Target, the exodeoxyribonuclease V alpha subunit from Pseudomonadota: MKTSSNLPHNTDHPQEKLQGSVERVTFHSESSGFCVLRVKVKGQRELITVIGSAASATAGEYIDCLGFWVNDRQHGQQFKTVSIKIVPPTTAKAV

Starting nanobody, numbered sequentially along the chain: QVQLQESGGGLVQPGGSLRLSCAASGTLVRDTALGWYRQAPGKERELVASIELGGITEYAESVEGRFTISRDNVKNTLYLQMNSLKPEDTAMYYCRDFISDSWGQGTQVTVSS

Folding the sequences together gives this model.
């Protein structure tokens, strides 16, 4: 019996969390929320491409995401999101 | 790797029309988010039209109602239909794949009487 998930390969791409600061907004649709972000993530040397939907997207914001890592040998790491939440400024690594 | 090649630019009189093409390889146009940008001499490159993964389109205010972005999944090609062209539309036009952050080399559009 299949789950009612909208994503194929759920067992091959366990849902994961990603948190980081938006370094650059490559694209954001205000009407649909669709966005492509470059995100600085603790423990990652390079910016991570994050693809998802958010009501607003601004460089410098922190985001908390649920989704899946996709490793494309030709295009690098991407994080395809199930959800993106804008996290209010916090003191976690603000200093 | 994603490669994009624009074509279809040229010289056209005000009020005329052109259709630009952006042939893609290394990605399917239905599987990515794409946009058209333009850059006039001495100005910054600006987004004029976009189409996102779900097919929703958006346009810069200066071109809305005159330009239409679309894609052909069979030809794997992005289009920009430009109608009612004005001299201020003169620019080098580029396509961009937002997910891979890839750009084409551009095609020149010149609107002059």
């Amino acid at each position: 019996m299949k789950t009612s998930s909208n994503l194929p390969h759920n067992t091959d791409h366990p849902q994961e969390k990603l948190q980081g600061s938006v370094e650059r907004v490559t694209f954001h649709s205000e009407s649909s929320g669709f966005c492509v972000l470059r995100v600085k993530v603790k423990g990652q040397r390079e910016l991570i491409t994050v693809i998802g939907s958010a009501a607003s997207a601004t460089a410098g914001e922190y985001i908390d995401c649920l989704g899946f890592w996709v490793n494309d040998r030709q295009h690098g790491q991407q994080f395809k999101t199930v959800s993106i939440k804008i996290v209010p400024p916090t003191t976690a690594k603000a200093v | 790797q994603v490669q994009l090649q624009e074509s279809g630019g040229g010289l056209v009189q005000p009020g005329g029309s052109l259709r630009l093409s952006c042939a893609a390889s290394g990605t399917l146009v239905r599987d990515t988010a794409l946009g058209w940008y333009r850059q006039a001499p001495g100005k910054e490159r600006e987004l004029v039209a976009s189409i996102e993964l779900g097919g929703i389109t958006e346009y810069a205010e200066s071109v809305e109602g005159r330009f239409t972005i679309s894609r052909d999944n069979v030809k794997n090609t992005l289009y920009l239909q430009m109608n009612s062209l004005k001299p201020e539309d003169t620019a080098m036009y580029y396509c961009r794949d937002f997910i891979s952050d890839s750009w084409g080399q551009g095609t020149q559009v010149t609107v002059s009487s």

All structures and binding outcomes here were computed predictions, not experimental measurements.

The first variant changed binder Leu53 to Gly and Ser100 to Tyr, and predicted affinity stayed about the same. In CDR2, glycine gave up leucine's packing against target Phe34. In CDR3, where serine had only grazed the target, tyrosine hydrogen-bonded to its Asp72 and Gln78 and lay against His75. Gain and loss may have cancelled out, and the starting design remained the running best.

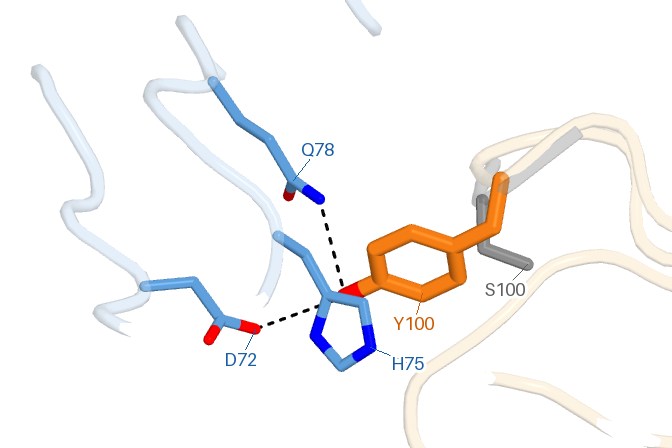
Ser100 to Tyr, with the old side chain gray, the new one orange, and target Asp72, His75 and Gln78 blue. The close-ups each come from a single predicted structure, whose polar contacts are dashed; some don't hold up in repeat predictions, and the text doesn't count them.

Glu52 to Asn with Ser100 to Ala came out level in the prediction. Asparagine rested against target Phe34 as glutamate had, and alanine stayed as peripheral as serine. This suggested that the Phe34 contact did not require a negative charge. Neither swap was kept.

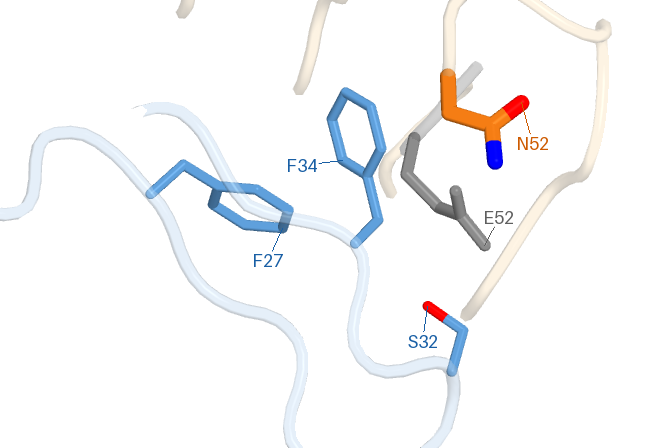
Glu52 to Asn beside target Phe27, Ser32 and Phe34.

Pairing Glu52 to Phe with Phe98 to His left predicted affinity essentially unchanged. The new ring at 52 reached both Phe27 and Phe34 of the target, but binder Ser50 and Leu53 lost their respective contacts with those rings. In CDR3, His98 held target Phe27 and let go of Thr26. Packing seemed redistributed more than improved, and the pair was dropped.

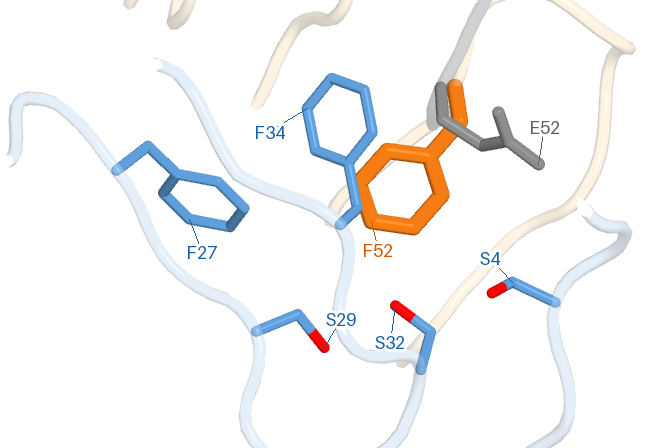
Glu52 to Phe near target Phe27 and Phe34, with the old binder laid onto the new pose.

Leu53 to Ile and Ser100 to Thr made no real difference to predicted affinity. Isoleucine preserved the hydrophobic contact with target Phe34. Threonine, a methyl group larger than serine, settled against target His75, which also gained a hydrogen bond from binder Thr27. Despite these additions, the starting design stayed the running best.

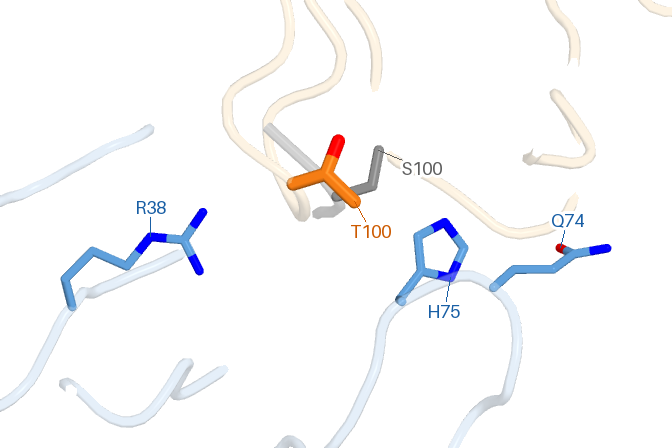
Ser100 to Thr with target Arg38, Gln74 and His75.

With Ile56 to Leu and Ile99 to Thr, predicted affinity decreased. Binder Ile56 had sat against target Ser32, and Ile99 against target Ile51. The variant could not be placed reliably, so its contacts were unknown. A smaller, polar threonine would plausibly suit Ile51 less well, but the altered branching at 56 could also have mattered.

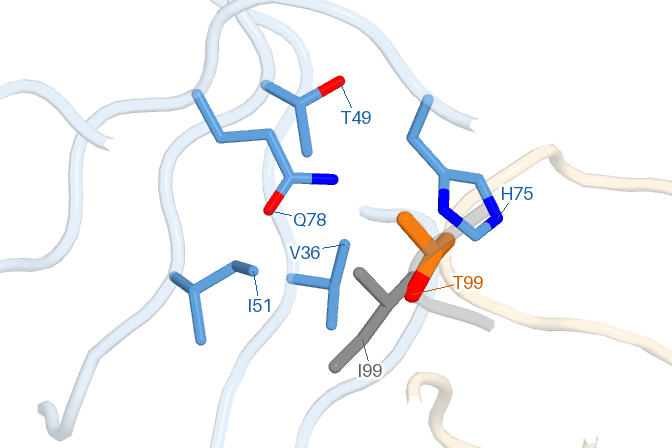
Ile99 to Thr among target Val36, Thr49, Ile51, His75 and Gln78.

Glu58 to Ile plus Phe98 to His came out far behind in the prediction. Binder Glu58 had hydrogen-bonded to target Ser29 and Ser31, which an isoleucine side chain cannot do. Since His98 had been tolerated earlier, losing the polar group at 58 was the likelier cause. That remained an inference, as the accompanying swap differed and no dependable binding geometry emerged.

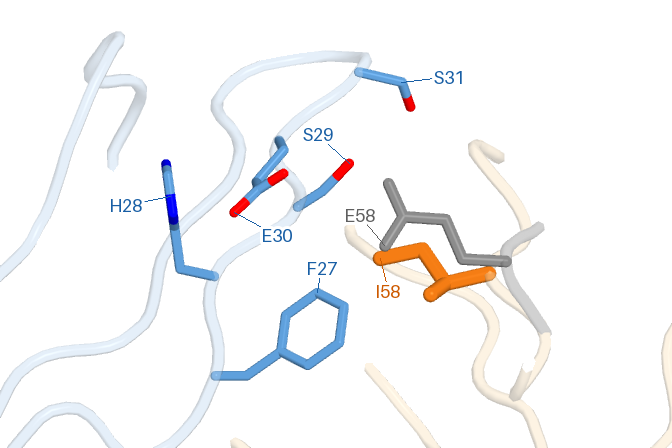
Glu58 to Ile near target Ser29, Glu30 and Ser31, with the variant laid onto the earlier design's pose.

Next came Thr27 to Gln and Asp31 to Asn in CDR1, and predicted affinity was higher. Neither old residue had held a steady contact, and the new ones only brushed target Gln74 and His75, respectively. The firmer gains lay elsewhere: binder Ser25 made a backbone hydrogen bond to target Gln74, Leu28 met target His75, and Ile99 met target Gln78. The longer side chain, the lost charge or both may have helped CDR1 settle against this patch. The variant became the running best.

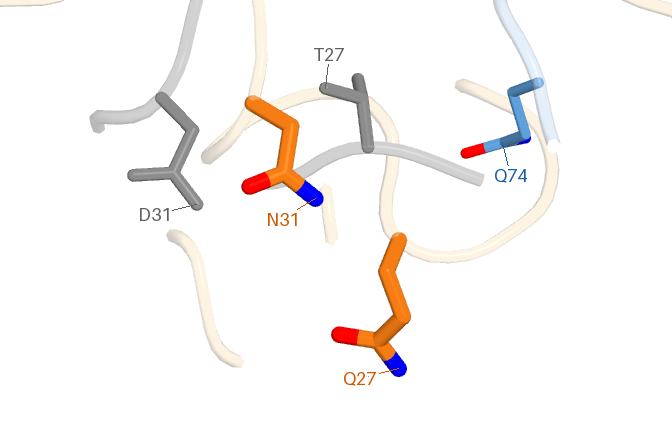
Thr27 to Gln and Asp31 to Asn, shown with target Gln74.

On that background, Arg96 to Lys and Phe98 to Val lowered predicted affinity sharply. Lysine, like arginine, only skimmed target Thr26. Valine kept target Phe27 but no longer reached Thr26, while binder Leu28 came off target His75 and Leu53 came off target Phe34. New contacts from binder Gln27 to target His75 did not compensate. A small branched side chain may have been a poor substitute for a ring at 98, though the swaps were not separated.

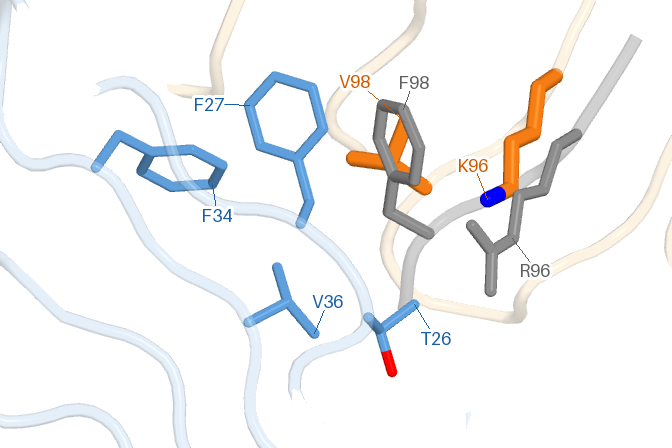
Phe98 to Val and Arg96 to Lys with target Thr26, Phe27, Phe34 and Val36.

For Gly26 to Arg with Asp97 to Tyr, predicted affinity was much lower. Binder Gly26 had lain at the edge of target Gln74, and Asp97 had both hydrogen-bonded to and packed against target His75. The new complex was too uncertain to read. Removing the acidic partner of His75, or crowding that patch with bulky side chains, could have been responsible.

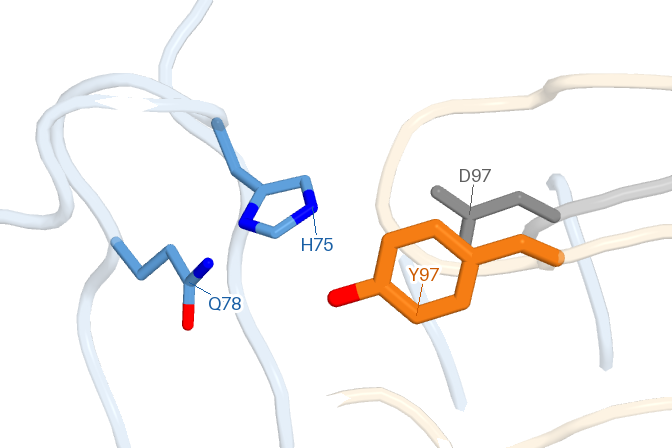
Asp97 to Tyr beside target His75 and Gln78.

A variant carrying Gly26 to Ala and Leu28 to Phe roughly tied with the running best in the prediction. Alanine added packing against target Gln74, while phenylalanine kept leucine's contact with Gln74 but lost the one with His75. The backbone hydrogen bond from binder Ser25 also disappeared. The extra bulk brought no net benefit and was not carried forward.

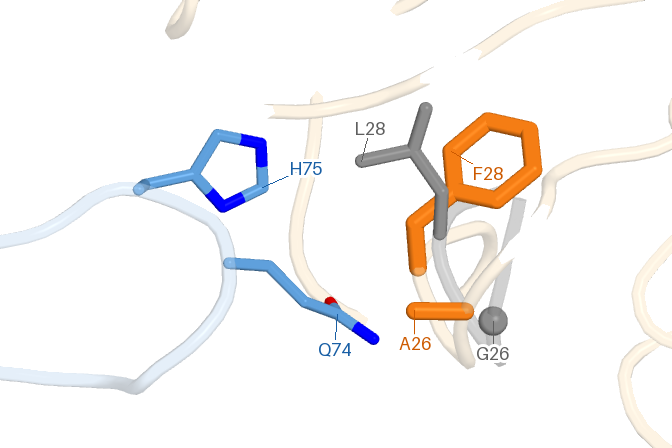
Leu28 to Phe and Gly26 to Ala next to target Gln74 and His75.

Combining Glu52 to Phe with Leu53 to Gly decreased predicted affinity. Phe52 again spanned target Phe27 and Phe34 as binder Ser50 lost its contact, and glycine again left Phe34. Binder Leu28 also slipped off target His75. Each swap had appeared in a neutral pair before, so their effects probably depended on the accompanying swap or the background.

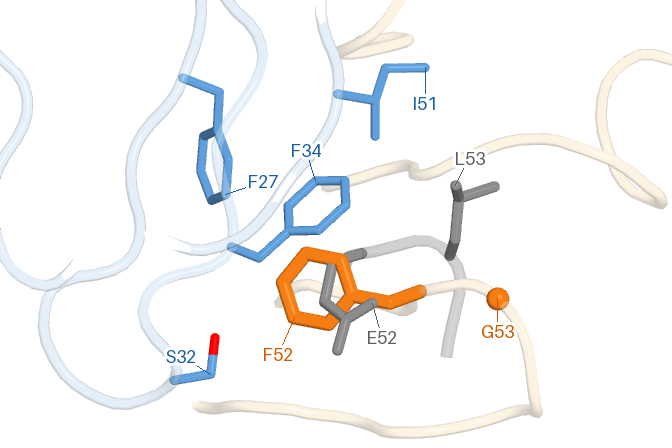
Glu52 to Phe and Leu53 to Gly with target Phe27, Ser32, Phe34 and Ile51.

Swapping Ile99 to Leu and Asp101 to Thr in CDR3 put the design far behind in the prediction. Leucine kept target Ile51 and His75 and traded Gln78 for Val36. Aspartate had formed a salt bridge with target Arg24, whereas neutral threonine merely brushed target Arg38. Binder Leu28 also lost target His75. Either the missing charge pair or the changed shape at 99 could have caused the drop.

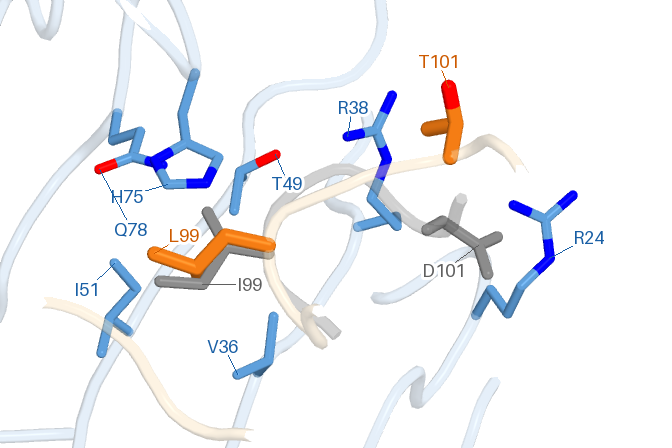
Ile99 to Leu and Asp101 to Thr with target Arg24, Val36, Arg38, Ile51, His75 and Gln78.

Thr32 to Ser together with Glu58 to Asp came out ahead in the prediction. Binder Ser32 touched target His75 as lightly as threonine had. The shorter Asp58 only grazed target Ser29 and Ser31, where glutamate had made hydrogen bonds, and binder Ser25 lost its bond to target Gln74. The contacts did not explain the gain, but both swaps entered the running best.

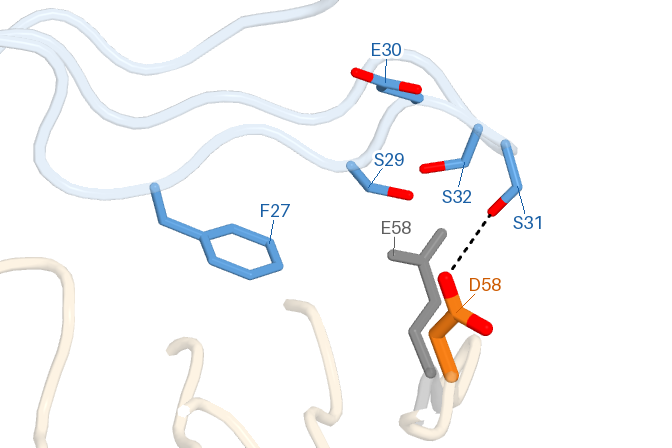
Glu58 to Asp alongside target Phe27, Ser29, Glu30, Ser31 and Ser32.

After Glu52 to Phe and Ser100 to Pro, predicted affinity decreased steeply. In the running best, Glu52 had hydrogen-bonded to target Ser32 as well as resting on Phe34, while binder Ser100 had made only glancing contact. The variant had no trustworthy placement. Phenylalanine could not have supplied that hydrogen bond, and proline, which restricts the backbone, may have distorted CDR3.

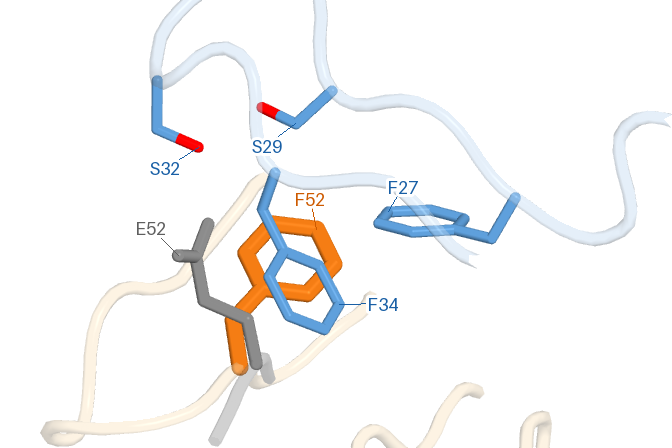
Glu52 to Phe near target Phe27, Ser29, Ser32 and Phe34, with the variant laid onto the earlier design's pose.

With Glu52 to Asp and Asp97 to Glu, predicted affinity increased. Both swaps kept the charge and the contacts: Asp52 still hydrogen-bonded to target Ser32 and lay against Phe34, and Glu97 still bonded to target His75. Elsewhere, binder Gln27 and Ser32 engaged target Gln74 and Ile56 met target Ser32, although Asp101 lost its salt bridge to target Arg24. The adjusted side-chain lengths may have let the loops seat better. This variant became the running best.

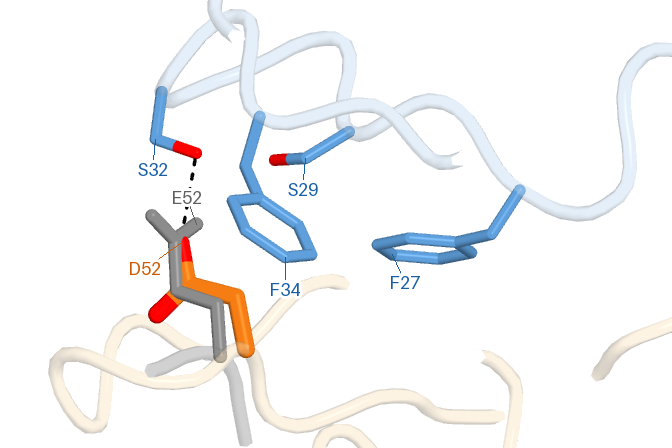
Glu52 to Asp with target Phe27, Ser29, Ser32 and Phe34.

Leu28 to Ile and Asp101 to Ser gave a lower predicted affinity. Isoleucine packed against target Gln74 and His75 in place of leucine's backbone hydrogen bond to Gln74, and binder Gln27 and Ser32 both lost their hold on that glutamine. Asp101 had loosely approached target Arg24, Thr26 and Arg38, but serine skimmed only Thr26. A disturbed CDR1, or the loss of negative charge near two arginines, might have accounted for the result.

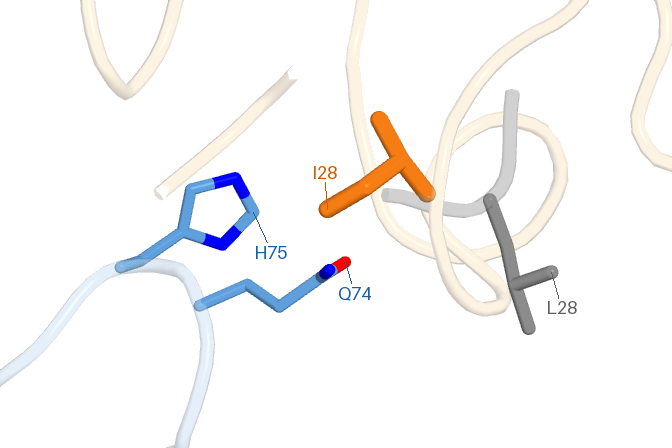
Leu28 to Ile beside target Gln74 and His75.

For Phe98 to Tyr with Ile99 to Lys, predicted affinity was far lower. Both original residues had made backbone hydrogen bonds to target Arg38, with Phe98 resting on target Thr26 and Phe27, and Ile99 on target Ile51 and His75. No reliable arrangement was found for the variant. A positive charge beside hydrophobic Ile51 and near Arg38 was a plausible cause, though the added hydroxyl at 98 could also have interfered.

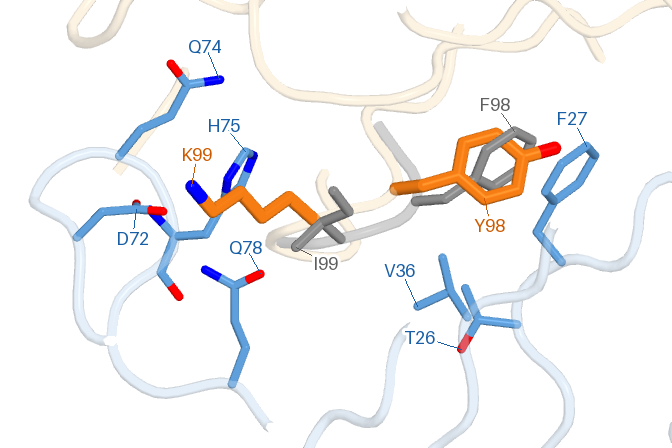
Ile99 to Lys and Phe98 to Tyr near target Thr26, Phe27, Val36 and His75, with the variant laid onto the earlier design's pose.

The best design overall carried Thr27 to Gln, Asp31 to Asn, Thr32 to Ser, Glu52 to Asp, Glu58 to Asp and Asp97 to Glu. It came out far ahead of the start in the prediction, with a confidently modelled interface in which Asp58 did hydrogen-bond to target Ser29 and Ser31.

Final sequence: QVQLQESGGGLVQPGGSLRLSCAASGQLVRNSALGWYRQAPGKERELVASIDLGGITDYAESVEGRFTISRDNVKNTLYLQMNSLKPEDTAMYYCREFISDSWGQGTQVTVSS

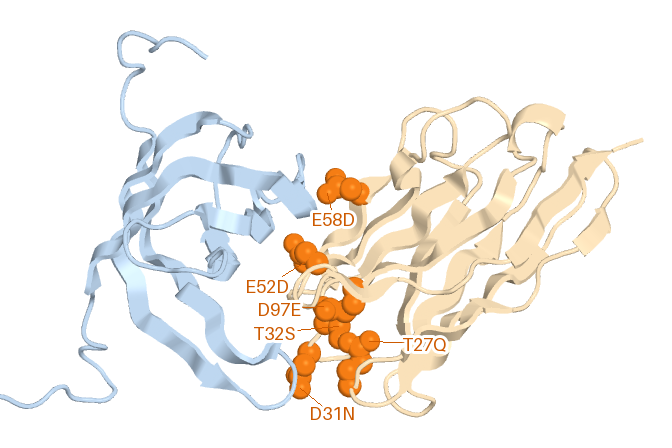
The whole final complex, with the target pale blue, the binder pale orange and the side chains that differ from the start as orange spheres.

Against this target, the predictions favored a preserved hydrophobic core ringed by finely adjusted polar groups. In the core, binder Phe98 covered target Thr26 and Phe27, Ile99 covered target Ile51 and His75, Leu47 and Ser50 flanked target Phe27, and Ala33 and Leu53 met target Phe34. Around it, they favored short acids at binder 52 and 58 facing the target's serines, glutamate at 97 for target His75, and arginine at 96 for the backbone of target Thr26. In CDR1, they favored Gln27, Leu28 and Ser32 gathered around target Gln74.

Because every swap came in a pair, the things to avoid were less certain. Predicted affinity fell in variants with a polar or charged residue at binder 99, valine at 98, proline at 100, or no acid at 58, 97 or 101. None of the variants that added an aromatic ring came out ahead in the prediction, and every gain came from modest changes to polar side chains.